Side-chain swaps in a nanobody against a cyclodeaminase/cyclohydrolase domain

The target was a cyclodeaminase/cyclohydrolase domain-containing protein from Syntrophobacteraceae.

Target sequence: MQTDDAFLDALRKPRPDPGGGSAAAHGALMALCLLEKVVVLEKNRTHAARDKRGWWDGTLEELRRLEDDLKGLRTEDVAAYRRLASALKAENPDQGRDDAAEAALRVPLAIMETAAEALRTAAAVGRRCAIHLRADVAVAVEFLGSAVQAAYWIARANALLVQNPERQTRLVHIVRQGRDAGARRWRAVRRELEKDGEARRR

Starting nanobody, numbered sequentially along the chain: QVQLVESGGGLVQAGGSLRLSCAASGISVSFYIMAWYRQDPGKQRALVARIESFNLPTYDDSVKGRFTISRDNAKNTVHLQMNSLKPEDTAVYYCNAQKRGSSLQYWGQGTQVTVSS

In silico complex, binder last:
């Protein structure tokens, strides 16, 4: 209980970091932990009957890799903000500012991409897991989709700091396309879970 | 056991083209920041091109408009299309993979590109 509260305490302090990007990554990490629990439960359930464990083992390895990436991105969000803040104070801010703003938006873009990839994995888990575990998969799906949207706002804010208009327009477009792709995947996975749940009702 | 293996280097006349390939194993190129660096004789390695999330590229000013970085997730490869080559592009070219959210990097062994006048 107290260990889990430490991140929340850091978020509420009147300091610039950790901020929204770290919070988005943290939400995605909770989703990944739920998916890993589902996968381990399924791996243990299938142990003696048929060797479907290979698929579950590979999926667990993938989820752990995504988790490790997000832990790093949660930390890198703080570092990227600090580098941006330093660039904004520089004597010639126009040149350094645009480069720093672009560099800073790359972290939330990576969070968006990682969460969107995890959505694909969550869908595969949902199709294969026992019906009583699908609610936890659905919860993970909602956290992952929300992480895409949350990280989008941070990436967009950084893109809008770019002063060169053509560069800003290009970066805002890329960020928006990433958000739209993640949102489409989120909706598709949600529909699949809802339809399959209805088909299995007793 | 990450390995990056470059290929496609060689000797080419000025104005010509080469396509470098980087075959990755032990990682997925879709989940790493992939880049090409080059090392001019007597100098430090310098970034040539980088590709990140959502295929967002970065190019050194000296190669913009002439070089294009791309990746093929199905083949787990990264490419550098080099057009309108100049003698100044002569260097050893290295593939680089940086883990997202980390300073951890992997390097290939390099491939020589030589552009004759």
């Amino acid at each position: 209980m107290q260990t889990d509260d430490a991140f929340l305490d850091a978020l509420r302090k009147p300091r610039p970091d950790p901020g929204g990007g770290s919070a988005a990554a943290h939400g995605a990490l909770m989703a990944l932990c739920l998916l890993e629990k589902v996968v381990v439960l399924e791996k243990n359930r299938t142990h003696a009957a048929r060797d479907k464990r290979g698929w579950w083992d590979g999926t667990l390895e993938e989820l752990r890799r995504l988790e490790d990436d997000l832990k790093g991105l949660r930390t890198e969000d703080v570092a990227a903000y600090r580098r941006l803040a330093s660039a904004l104070k520089a004597e010639n801010p126009d040149q350094g500012r645009d480069d720093a703003a672009e560099a800073a938006l790359r972290v939330p873009l990576a969070i968006m991409e990682t969460a969107a990839e995890a959505l694909r994995t969550a869908a595969a888990v949902g199709r294969r897991c026992a019906i009583h575990l699908r609610a936890d998969v659905a919860v993970a799906v909602e956290f992952l989709g929300s992480a895409v949207q949350a990280a989008y706002w941070i990436a967009r804010a950084n893109a809008l700091l770019v002063q060169n208009p053509e560069r800003q327009t290009r970066l805002v477009h890329i960020v928006r396309q990433g958000r739209d792709a993640g949102a489409r995947r989120w909706r598709a996975v949600r529909r699949e879970l809802e339809k399959d749940g209805e088909a299995r009702r007793r | 056991q990450v390995q990056l293996v470059e290929s496609g280097g060689g000797l080419v006349q000025a104005g010509g083209s080469l396509r470098l390939s980087c075959a990755a194993s032990g990682i997925s190129v879709s989940f790493y920041i992939m880049a090409w660096y080059r090392q001019d004789p007597g100098k430090q390695r310098a970034l040539v091109a980088r590709i990140e999330s959502f295929n967002l590229p970065t190019y050194d000013d000296s190669v913009k408009g002439r070089f294009t970085i791309s990746r093929d997730n199905a083949k787990n490869t990264v490419h550098l299309q080099m057009n309108s080559l100049k003698p100044e592009d002569t260097a050893v070219y290295y593939c680089n993979a940086q883990k997202r959210g980390s300073s951890l990097q992997y390097w290939g062994q390099g491939t020589q590109v030589t552009v004759s006048s």

All structures and binding effects here were computed, and none was measured.

1. Binder Phe31 to Asn, with Gly101 to Asp, reduced predicted binding relative to the starting design, the initial incumbent. Phe31 in CDR1 had rested against target Arg65 and Glu117, while Gly101 in CDR3 had grazed target Gly72, Leu73 and Glu76. The mutant could not be placed reliably. Losing the ring or putting an acid near Glu76 could each have been responsible.

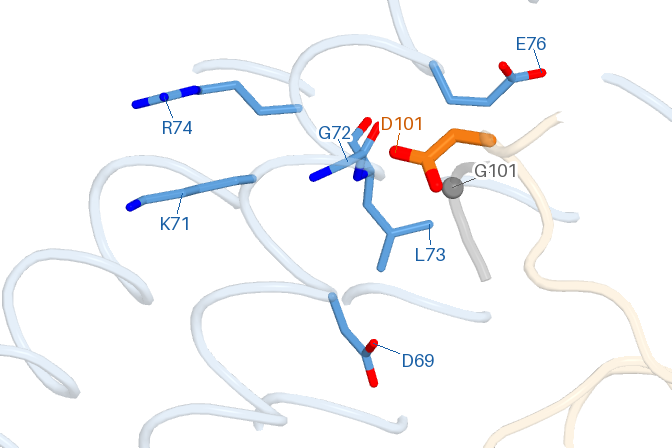
Gly101 to Asp overlaid on the incumbent's pose near target Gly72, Leu73 and Glu76, with the old residue gray, the new orange and the target blue. Only one of the repeated predictions is pictured each time, with dashes for its possible hydrogen bonds; the text goes by what most predictions agree on, which may be fewer bonds.

2. Leu56 to Lys, with Thr58 to Ser, probably impaired binding, going by the prediction. In CDR2, Leu56 had lain against target Arg106, Leu171 and Ile174, and Thr58 had hydrogen-bonded to that arginine. No trustworthy complex emerged, but lysine would plausibly suit a greasy patch beside a positive charge poorly.

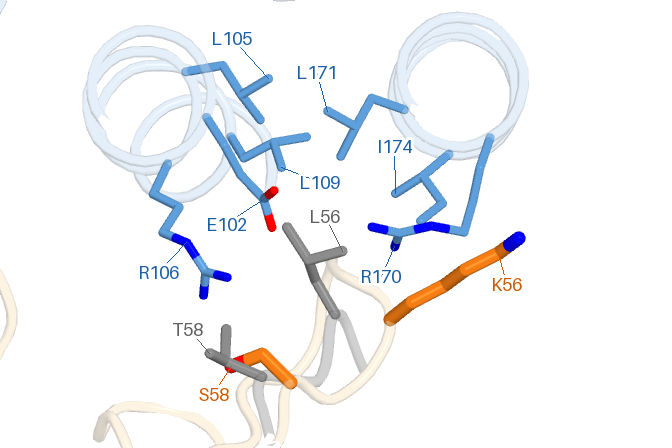
Leu56 to Lys and Thr58 to Ser, overlaid near target Arg106, Leu171 and Ile174.

3. With Ser30 to His, Ser53 to Ala, Pro57 to Leu and Gly101 to Leu, the binder was predicted to underperform the incumbent. Ser53 had touched target Leu109 and hydrogen-bonded to target Glu113, whereas the other three had made only glancing contact. Losing the hydroxyl may have mattered, but the mutant's placement was uncertain and no swap could be singled out.

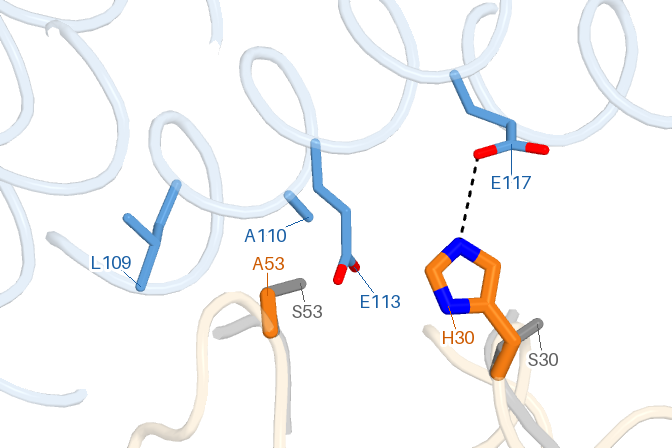
Ser53 to Ala and Ser30 to His, with target Leu109, Glu113 and Glu117.

4. Combining Glu52 to Tyr, Phe54 to Ile, Arg100 to Gln and Gly101 to Ile seemed to hurt modelled binding. Glu52 had formed a salt bridge with target Arg106, and Arg100 had done so with target Asp69 and Glu113. Phe54 had covered target Leu109, Met112, Glu113 and Gly178. Removing both charges and the ring may explain why no dependable binding mode was found.

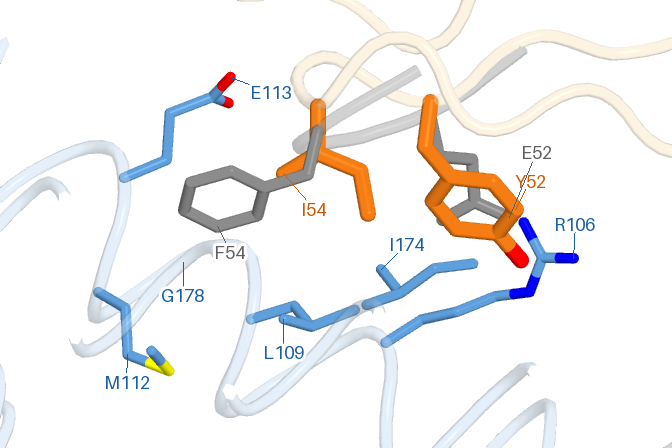
Phe54 to Ile and Glu52 to Tyr, overlaid near target Arg106, Leu109 and Met112.

5. The predicted effect of Phe54 to Leu plus Gly101 to Asn was weaker binding than the incumbent's. The mutant had no convincing placement. Leucine is hydrophobic but lacks the flat face that had lain over target Leu109 and Met112, though the loss of a small, flexible glycine could equally have been the cause.

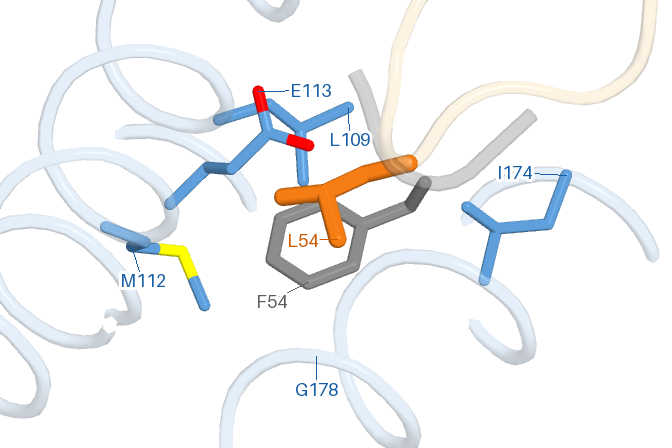
Phe54 to Leu, overlaid near target Leu109, Met112, Glu113 and Gly178.

6. Glu52 to Asp, with Arg100 to His, probably weakened binding, as modelled. The new contacts could not be established. Aspartate is shorter than glutamate, and histidine is shorter than arginine and mostly neutral, so the salt bridges to target Arg106, Asp69 and Glu113 may have needed reach as well as charge.

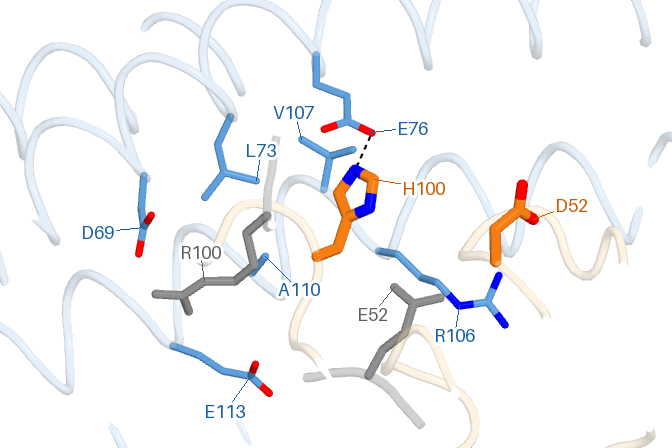
Arg100 to His and Glu52 to Asp, with target Asp69, Arg106 and Glu113.

7. Carrying Phe31 to Ala, Glu52 to Val, Arg100 to Lys and Gly101 to Arg, the binder fell behind the incumbent in the prediction. Its position on the target was unresolved. Valine could not pair with the charge of target Arg106, and lysine may not have reproduced Arg100's network, which included a hydrogen bond to target Thr114.

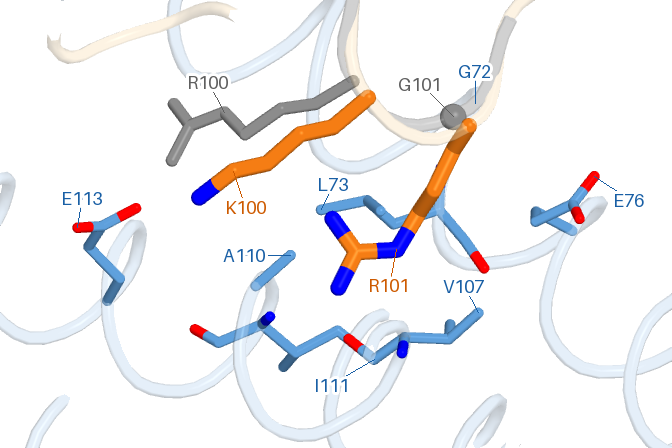
Arg100 to Lys and Gly101 to Arg, overlaid near target Glu76, Ala110 and Glu113.

8. Leu56 to Arg, on its own, appeared to hurt computed binding. There was no reliable complex to inspect, but here the loss belonged to a single swap. Together with mutant 2, it suggested that the patch formed by target Arg106, Leu171 and Ile174 disfavored a positive side chain.

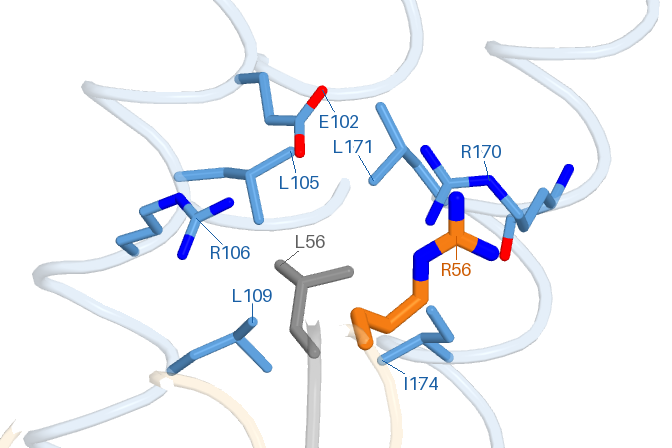
Leu56 to Arg, overlaid near target Arg106, Arg170, Leu171 and Ile174.

9. What Phe31 to Thr, Leu56 to Met, Ser102 to Tyr and Ser103 to Arg did to predicted binding was improve it, and all four were carried forward. Ser102 had lacked a stable partner, but tyrosine lay against target Asp68 and Gly72, hydrogen-bonding to both backbones and to the aspartate side chain. Thr31 gave up target Glu117 and gained a hydrogen bond to target Arg65. Met56 kept only target Ile174, and Arg103, like the serine before it, made no lasting contact. Binder Thr58 lost its bond to target Arg106, which now sat near the like charge of binder Arg50. The tyrosine looked the likeliest contributor, but it was not tested alone.

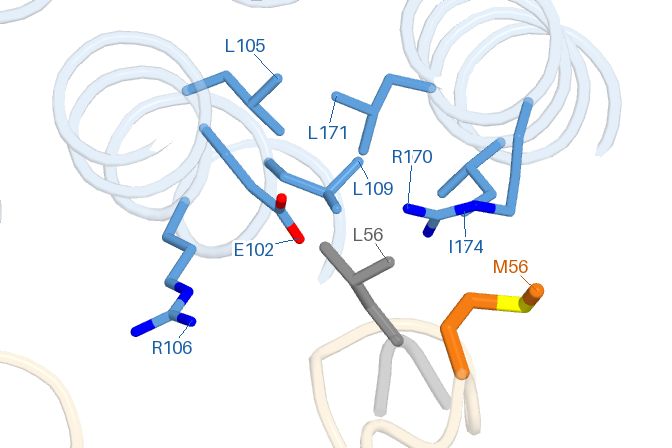
Leu56 to Met, with target Arg106, Leu171 and Ile174.

10. Phe54 to Tyr probably made no difference to predicted binding, and it was not kept. The ring retained its contacts with target Leu109, Met112, Glu113 and Gly178, and the hydroxyl bonded to the Glu113 backbone. Binder Met56 also reached target Arg106 and Leu109, and binder Thr58 regained its hydrogen bond. These additions brought no clear benefit, suggesting that the ring itself did the useful work.

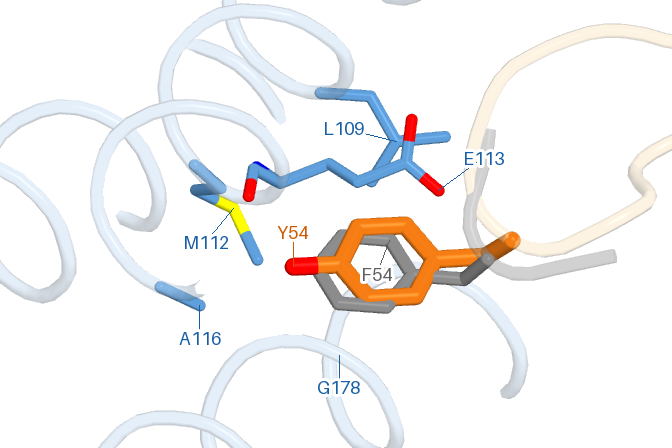
Phe54 to Tyr, with target Leu109, Met112, Glu113 and Gly178.

11. With Pro57 to Ile, the binder was predicted to outperform the incumbent by a wide margin, and it took over. Proline had made no persistent contact, whereas the isoleucine backbone hydrogen-bonded to target Arg170. Next door, binder Met56 gained contacts with target Glu102, Leu105 and Leu109. The isoleucine side chain had no target partner, so the gain may have come from releasing proline's backbone constraint and letting CDR2 settle against the helices.

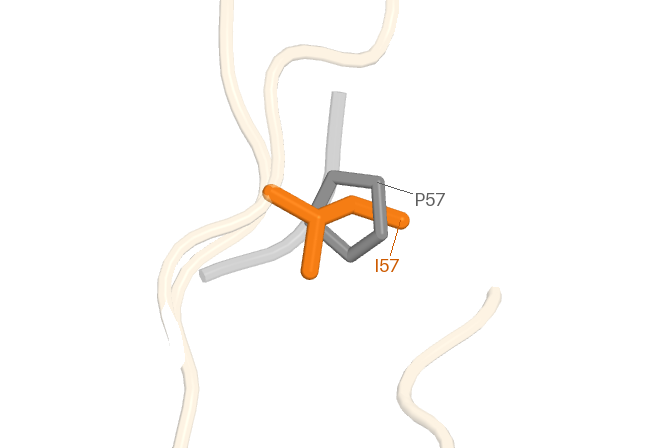
Pro57 to Ile, with no target residue near enough to draw.

12. The set of Ser53 to Ala, Phe54 to Tyr, Lys99 to Arg and Tyr102 to Asp seemed to hurt predicted binding, and it was dropped. Ala53 stayed against target Leu109 and Glu113 but lost serine's hydrogen bond. Asp102 lost the tyrosine's hold on target Asp68 and Gly72, perhaps repelled by that acidic stretch. Tyr54 added bonds to the target backbone at Met112 and Glu113, and Arg99 added one at Arg65, but these apparently did not compensate.

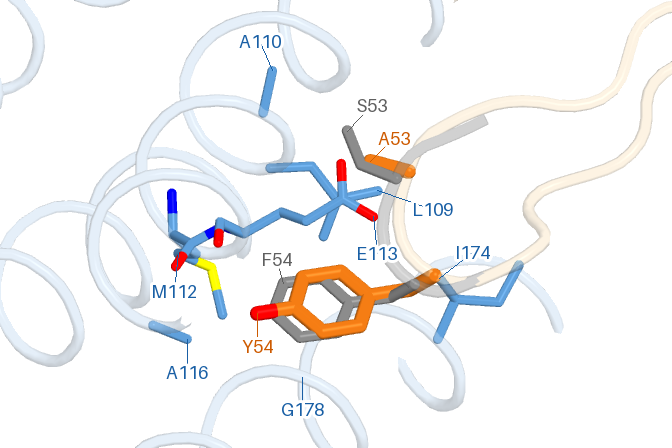
Phe54 to Tyr and Ser53 to Ala, with target Leu109, Met112 and Glu113.

13. Met56 to Phe, with Lys99 to Arg, did essentially nothing to modelled binding, so the incumbent stayed. Phe56 kept target Glu102, Leu109 and Ile174 and traded Leu105 for Arg106 and Leu171. Arg99 preserved lysine's salt bridges to target Asp68 and Asp69, while binder Tyr102 lost its bond to the Asp68 side chain. The swaps may have been neutral individually or may have cancelled out.

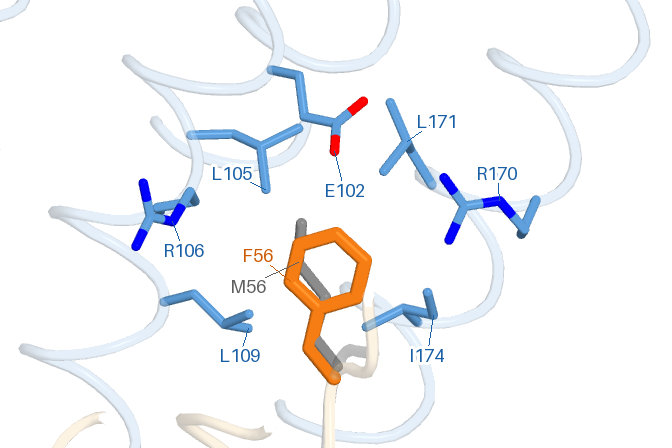
Met56 to Phe, with target Glu102, Arg106, Leu109, Leu171 and Ile174.

14. Ser30 to Gly, with Arg50 to Tyr, probably impaired binding severely, according to the prediction. Ser30 had only skimmed target Glu113 and Glu117, and Arg50 had leaned against target Arg106 despite their shared charge. Removing that repulsion might have looked attractive, yet the mutant had no credible binding mode. The contacts did not explain so large a loss.

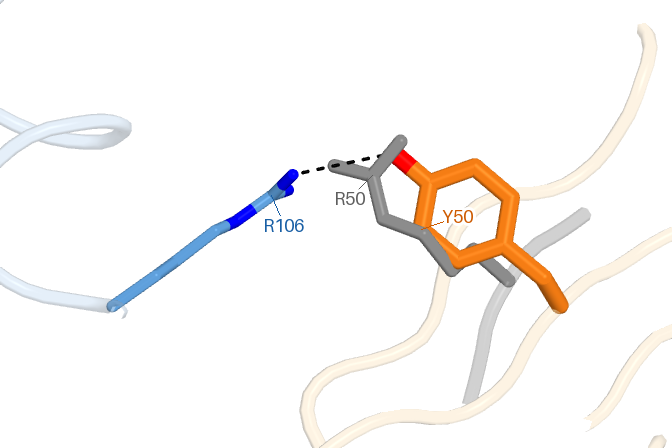
Arg50 to Tyr, with target Arg106.

15. With Met56 to Phe and Lys99 to Ser, the binder outperformed the incumbent in the prediction, and both swaps were kept. Phe56 made the contacts seen in mutant 13 and also reached target Arg170. Ser99 gave up the salt bridges and only brushed target Asp69. Binder Gly101 gained a backbone hydrogen bond to that aspartate, and binder Tyr102 left target Asp68 for Leu73 and Glu76. Mutant 13 differed only at position 99, so serine appeared preferable to arginine alongside Phe56, perhaps because it let CDR3 rearrange.

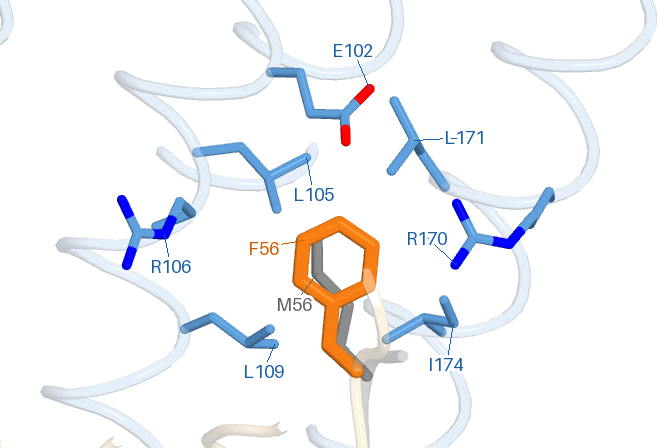
Met56 to Phe, with target Arg106, Leu109, Arg170, Leu171 and Ile174.

Mutant 15 was the best overall, with a confidently modelled interface and far better predicted binding than the start. It carried Phe31 to Thr, Leu56 to Phe, Pro57 to Ile, Lys99 to Ser, Ser102 to Tyr and Ser103 to Arg.

Final sequence: QVQLVESGGGLVQAGGSLRLSCAASGISVSTYIMAWYRQDPGKQRALVARIESFNFITYDDSVKGRFTISRDNAKNTVHLQMNSLKPEDTAVYYCNAQSRGYRLQYWGQGTQVTVSS

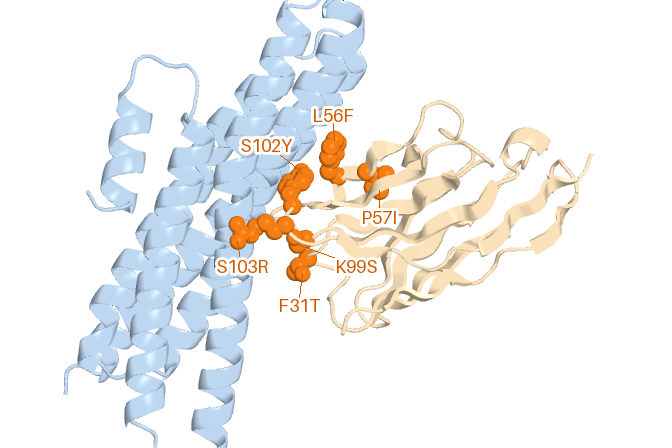
The whole final complex, with the target pale blue, the binder pale orange and side chains that differ from the start as orange spheres.

In CDR2, the predictions favored an aromatic ring at binder position 54, over target Leu109 and Met112, and an uncharged hydrophobic residue at 56, against target Ile174. Isoleucine in place of proline at 57 gave the clearest single gain. Around this core, binder Glu52 paired with target Arg106, binder Arg50 lay against that same arginine, and the hydroxyl of binder Ser53 bonded to target Glu113.

In CDR3, they favored Arg100 bridging target Asp69 and Glu113, a small serine at 99 alongside Phe56, glycine at 101, and tyrosine at 102 against target Leu73 and Glu76. Binder Arg103, initially idle, ended up in a salt bridge with target Asp68.

The predictions argued most directly against a positive charge at binder position 56. Replacing Arg50, Glu52, Ser53, Arg100 or Gly101, removing the ring at 54, or putting an acid at 102 also looked unfavorable, although each was tried only alongside other swaps.